Side-chain swaps in a minibinder for an archaeal protease

The starting design is a 66-residue minibinder of three helices, modelled against a hydrogenase maturation protease from Euryarchaeota.

Target: MMKKKNLAVIAVGNELMGDDGIGPAILNALFREPLPEGVDLIDGGTGGMSLLHIMKDYNRVIFIDSGDFGGAPGEIRVFTPRNVHSIKKMRRYSLHESDLIEIIHISQKIGEAPEIITIVVVQSGKIGINTSLSPEVINAVPRAVREVISQIKRIMVE

Starting binder: MTEEEFREFLERIARLARQHPDDPDIERFLDFVLRKIRERGDAEFAEKAAAYFEELRRELERARRQ

Predicted starting complex, target first:
């Protein structure tokens, strides 16, 4: 029986697709922050099946992603697997959002999901127009970093 | 798990794999999922999953050649 690692923060996104790059941006900022021991920061790329193999090694996972939950661009919302399904349908043009939900679902069905999964989503404004983040999403990065750190502290109970 | 839930589960796996046909982890992913289904002790579901994944592998190979 292998012991699982404590906590992973996994960023998902495509740095080349406008606001879809917010996850990697937040992850890069987190590397500069003092974080508790036992927290791994992981670049999950654009998602895909490798996420299943990464997440199964952890007791707890925080995902960082962009999405469309009907908020204002740059708005930050925290989801769990239980309530992420109840959000109105995701736009087809963001493939890694679709992959993440499917991968979480599969991991739960096979009994390999982390005990705690938290999903921090920044509302995207522009995707596929340019290689940079929109002003609203750029301005959200410090707030998103604080939200992720808050989630880390809550989960670690330290 | 009902037969309908199992069918939907396999379809979710297939949909994910079709969206990433060049993913080098596809074989490891399918083998991992099949192993976990077998560990649950339902031999009928395991046989159906194995057949489904075999067909999916052939489909993905054809798609990669195009």
């Amino acid at each position: 029986m292998m012991k699982k690692k404590n906590l992973a923060v996994i960023a998902v996104g495509n740095e080349l697709m406008g606001d879809d790059g917010i996850g990697p941006a937040i992850l890069n900022a987190l590397f500069r922050e003092p974080l508790p021991e036992g927290v791994d920061l992981i670049d999950g790329g654009t998602g895909g099946m490798s996420l299943l193999h990464i997440m199964k090694d952890y007791n707890r996972v925080i995902f960082i992603d962009s999405g469309d939950f009907g908020g204002a661009p740059g708005e930050i919302r925290v989801f769990t697997p239980r309530n992420v399904h109840s959000i109105k349908k995701m736009r087809r043009y963001s493939l890694h959002e679709s992959d993440l939900i499917e991968i979480i679902h599969i991991s739960q069905k096979i009994g390999e999901a982390p005990e705690i999964i938290t999903i921090v989503v920044v509302q995207s404004g522009k995707i596929g127009i340019n290689t940079s983040l929109s002003p609203e999403v750029i301005n959200a990065v410090p707030r998103a970093v604080r939200e992720v750190i808050s989630q880390i502290k809550r989960i670690m109970v330290e | 798990m009902t037969e309908e839930e199992f069918r939907e589960f396999l379809e979710r796996i297939a949909r994910l794999a079709r969206q990433h046909p060049d993913d080098p982890d596809i074989e490891r992913f399918l083998d991992f999922v099949l192993r976990k289904i077998r560990e649950r002790g339902d031999a009928e579901f395991a046989e159906k999953a194995a057949a489904y994944f075999e067909e999916l592998r052939r489909e993905l190979e054809r798609a990669r050649r195009q």

The binder's first two helices and the loop between them form the interface. Its F9, I13, L16, I26, F29 and V33 cover a nonpolar patch made of the target's M49, L52, I103, I106 and I110. Around the edge, binder R12, H20 and K36 meet the target's acidic D99, E102 and E112, with H20 at D99 and R12 at E102. All structures and rankings here are computed, and none has been checked by experiment. Each variant makes one swap in the binder and is compared with the baseline, the best design so far.

We begin with R28K in helix 2, where the arginine rests against target H53. The variant ranks about level with the baseline and is not kept. Lysine touches the same histidine, so one long, positive side chain apparently stands in for another.

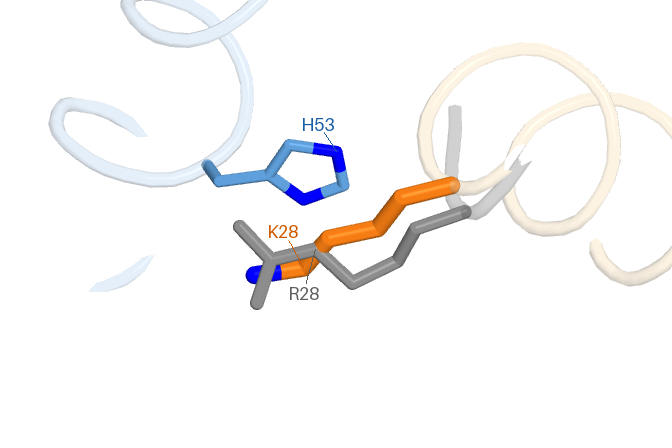
R28K beside target H53, with the old side chain in gray, the new one in orange and target residues in blue. Each close-up shows one of several predicted models, with close polar atoms joined by dashes; some don't hold up in repeat predictions, and the text doesn't count them.

F32H, one turn further along, replaces a phenylalanine that contacts target L52, H53, K56, I110 and E112. This variant ranks far higher and becomes the baseline. Histidine keeps H53, K56 and E112 and adds a hydrogen bond to E112, while its position loses L52 and I110, and binder F9 also leaves I110. A polar ring probably suits these partly charged surroundings better than a purely nonpolar one.

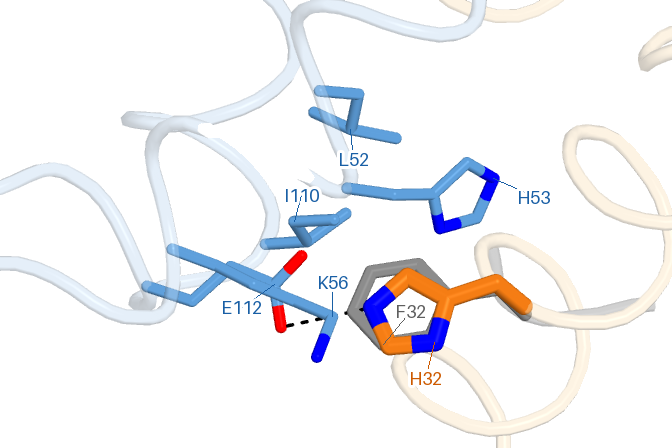
F32H with target L52, H53, K56, I110 and E112.

R28Q exchanges the arginine lying against target H53 for a neutral amide. It ranks lower, and arginine stays. Glutamine still touches H53, so the contacts do not explain the drop. Since lysine is tolerated, positive charge or reach may matter here.

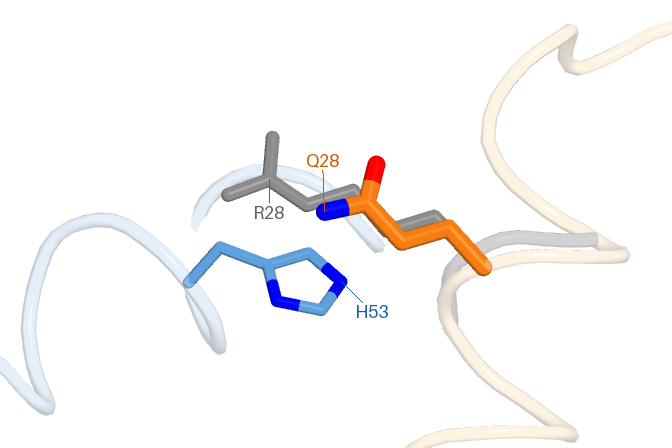
R28Q beside target H53.

In the loop after helix 1, H20R replaces a histidine that touches target D99 and hydrogen-bonds to it. The variant ranks higher and is carried forward. Arginine makes a salt bridge with D99, lies against target G48, and hydrogen-bonds to target T46, including its backbone. Binder R12 also shows a hydrogen bond to target H105. Arginine's length and several donor groups likely let it serve the acid and the target's loop together.

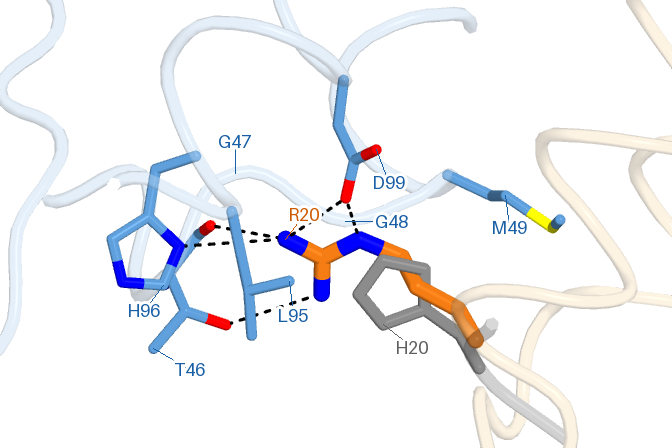
H20R with target T46, G47, G48 and D99 among the surrounding residues.

L16I, in helix 1, alters a leucine seated on target M49, D99 and I103. The result is a lower rank, so leucine remains. Isoleucine touches E102 and I103 but misses M49 and D99. Binder R12 and R15 gain contacts with E102, while R20 loses packing and binder D23 loses a hydrogen bond to the M49 backbone. Branching closer to the main chain seems to fit this spot less well and unsettle the nearby loop.

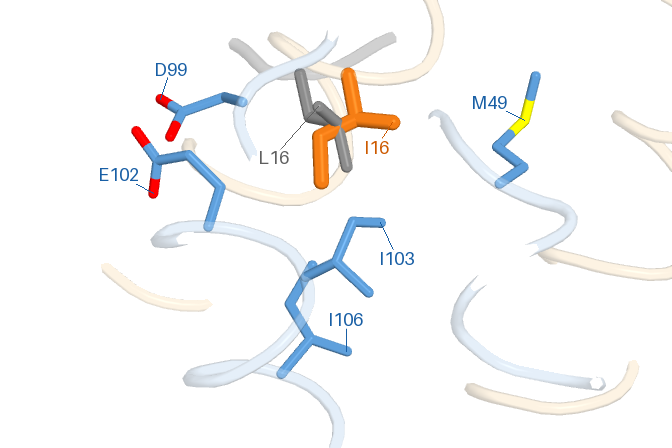
L16I with target M49, D99, E102, I103 and I106.

Q19R changes a glutamine near the end of helix 1 that only grazes target D99. It ranks higher, giving a new baseline that also carries H32 and R20. The new arginine forms a salt bridge with D99, and this second positive partner for the acid is the likely source of the gain.

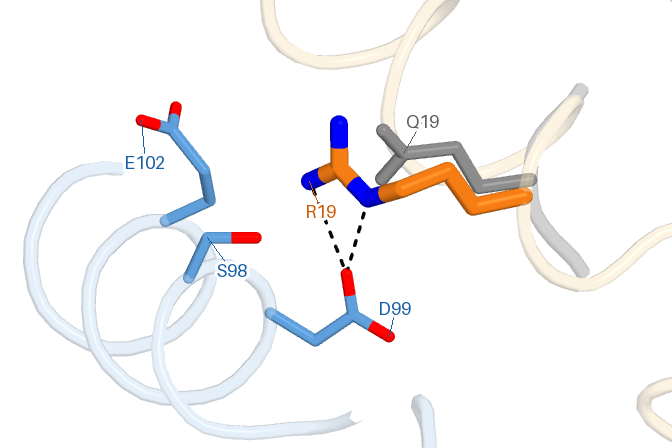
Q19R near target S98, D99 and E102.

F9Y adds a hydroxyl to the helix 1 ring that leans on target I106 and K109. The variant ranks far lower and is dropped. Tyrosine touches the same two residues, leaving no obvious explanation in the contacts. One possibility is that the hydroxyl is crowded, or shielded from water without a partner.

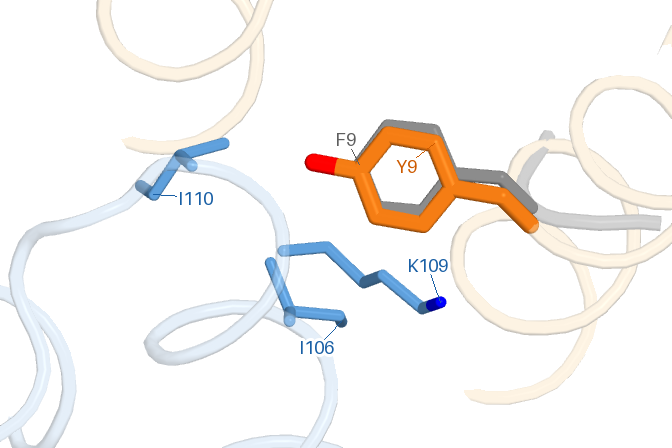
F9Y with target I106, K109 and I110.

L16K puts a positive charge in place of the leucine on target M49, D99 and I103. Its rank falls far below the baseline, and it is discarded. The complex can no longer be modelled with confidence, so new contacts cannot be assigned. Despite the nearby acids, this position probably needs a nonpolar side chain, and, judging by isoleucine, one of the right shape.

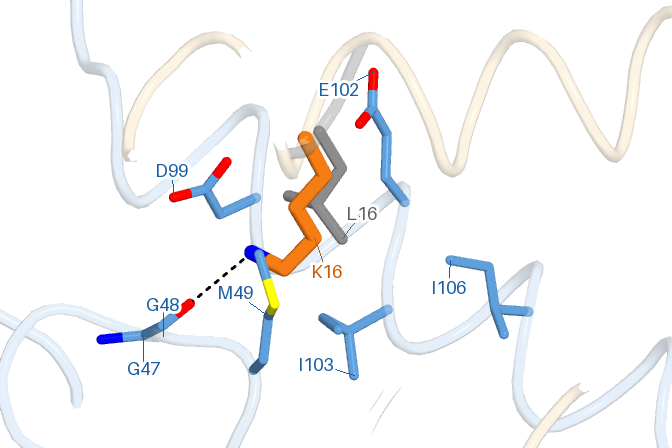
L16K with nearby target residues including M49, D99, E102 and I103.

F45E lies in helix 3, where the phenylalanine has no lasting contact with the target. The ranking is essentially unchanged, and the baseline stands. Glutamate also stays clear of the target. Binder R40 loses its hydrogen bond to the backbone of target K109, apparently at little cost.

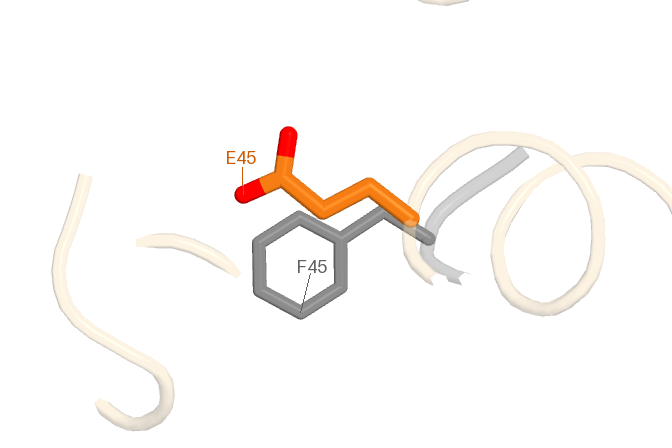
F45E, with no target residue close enough to draw.

R15E reverses the charge of a helix 1 residue that has no steady partner on the target. This variant ranks about the same and is not adopted. Glutamate finds no partner either, which suggests that charge counts for little at this position.

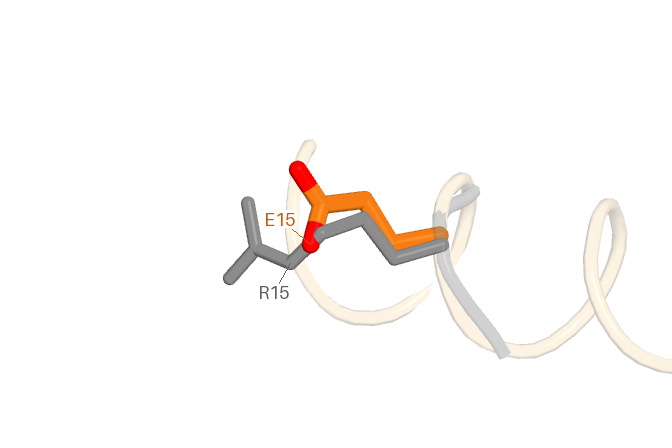
R15E, with no target residue near enough to show.

K36Q, in helix 2, replaces a lysine that lies against target I110 and E112 and forms a salt bridge with the latter. It ranks lower, so lysine is retained. Glutamine touches both residues, and binder F9 regains I110, but the salt bridge is gone. The charge pair appears to contribute something that contact alone cannot supply.

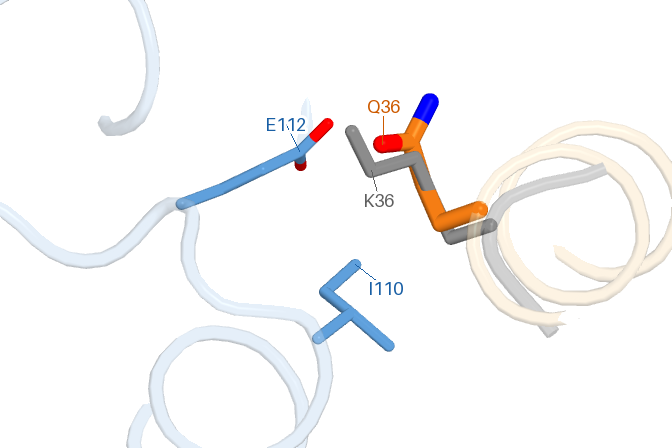
K36Q with target I110 and E112.

A43P replaces an alanine at the start of helix 3 that makes no regular target contact. The rank hardly moves, and alanine stays. Proline makes none either, and its rigid ring is often tolerated in the first turn of a helix.

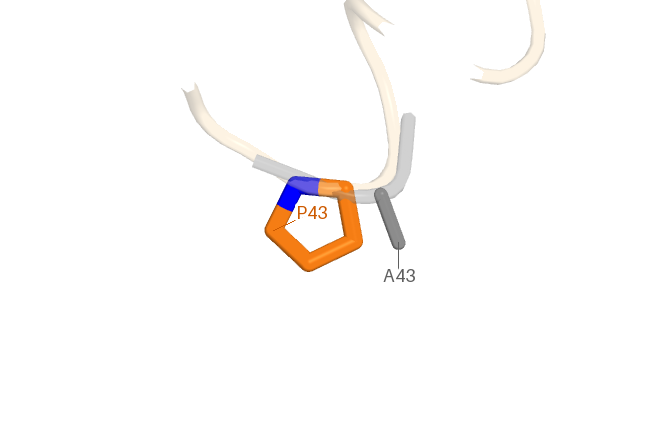
A43P, with no target residue in drawing range.

E27D shortens a helix 2 glutamate that does not consistently touch the target. The variant ranks alongside the baseline without replacing it. Aspartate keeps the charge and likewise stays out of the interface, so presumably little changes there.

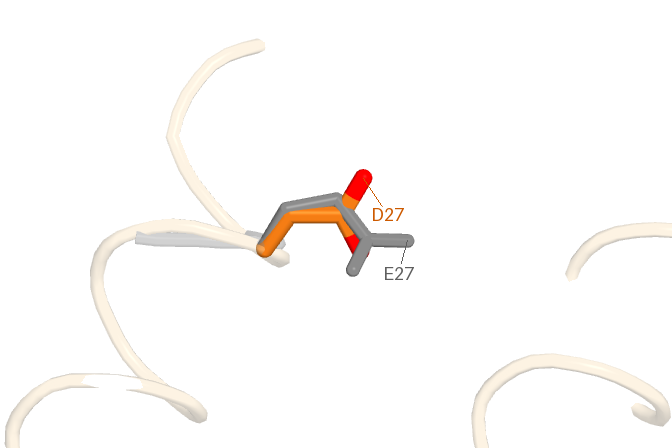
E27D, with no target residue close enough to appear.

H32L replaces the histidine that contacts target H53 and K56 and hydrogen-bonds to E112. A lower rank follows, and histidine is kept. Leucine touches L52, H53 and K56, and binder F9 returns to I110, but the link to E112 disappears. Both phenylalanine and leucine reach L52 yet trail histidine, which supports the inference that the hydrogen bond matters more than extra nonpolar contact.

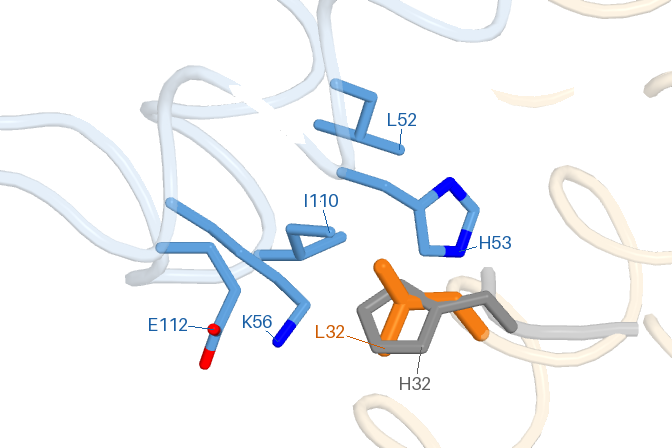
H32L with target L52, H53, K56, I110 and E112.

F9K substitutes a flexible, charged chain for the ring on target I106 and K109. It ranks far lower and is set aside. No reliable bound arrangement emerges. Lysine would cover I106 poorly and place one positive charge near another. Together with tyrosine, it suggests that this site favors a wholly nonpolar side chain.

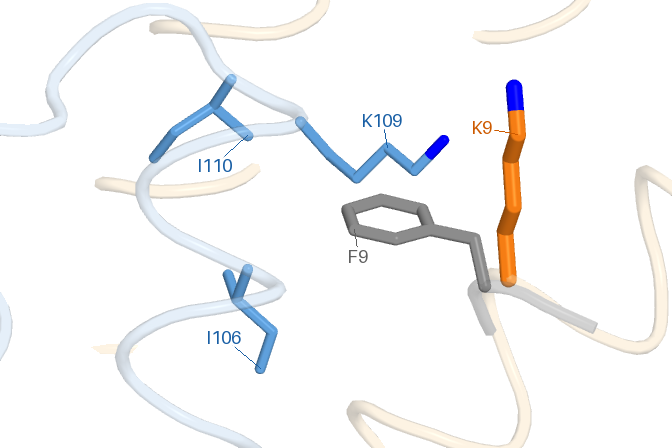
F9K with target I106, K109 and I110.

R20Q replaces the loop arginine, which in this baseline hydrogen-bonds to target T46 and the backbone of T46 and G47, rests on G48 and pairs with D99. The variant ranks far lower, so arginine remains. Glutamine holds no steady target contact, and the binder also loses D23's hydrogen bond to the M49 backbone and D25's contact with M49. Arginine seems to anchor the whole loop, with a reach and charge that glutamine and the original histidine do not match.

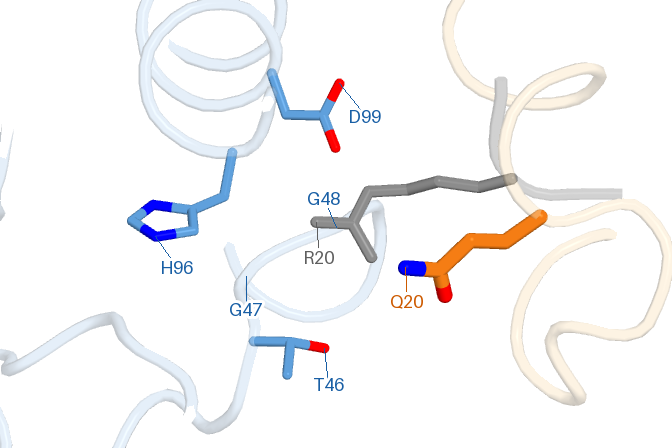
R20Q with target T46, G47, G48, H96 and D99.

The best design overall carries F32H, H20R and Q19R. It ranks far higher than the start, and its interface is predicted with confidence.

Final binder: MTEEEFREFLERIARLARRRPDDPDIERFLDHVLRKIRERGDAEFAEKAAAYFEELRRELERARRQ

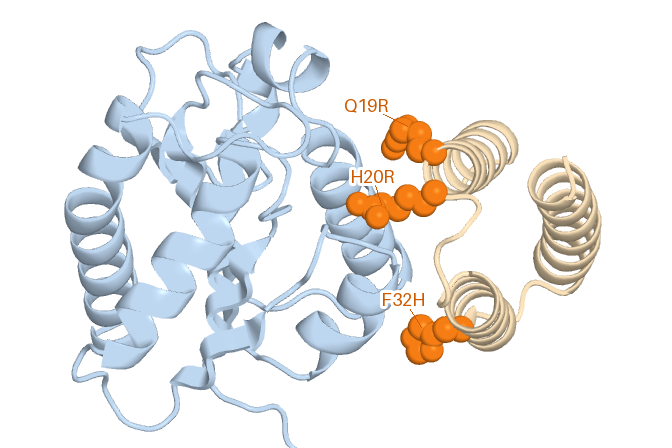
The whole final complex, with the target in pale blue, the binder in pale orange and the side chains that differ from the start as orange spheres.

For this target, the predictions favor a closely fitted nonpolar center. Binder F9 covers target I106, and L16 covers M49 and I103. At these positions, avoid lysine, and be wary even of changes as small as tyrosine at 9 or isoleucine at 16. Binder I13, I26, F29 and V33 complete the center, though their individual importance is untested.

At the rim, the predictions favor positive or hydrogen-bonding partners for the target's acids: arginines at binder 19 and 20 for D99, with R20 also holding the target's loop from T46 to G48, and histidine at 32 and lysine at 36 for E112. Position 28, beside target H53, accepts arginine or lysine. Avoid glutamine at 19, 20, 28 and 36, and nonpolar side chains at 32. The swaps tried at 15, 27, 43 and 45, which lack steady target contacts, make little predicted difference.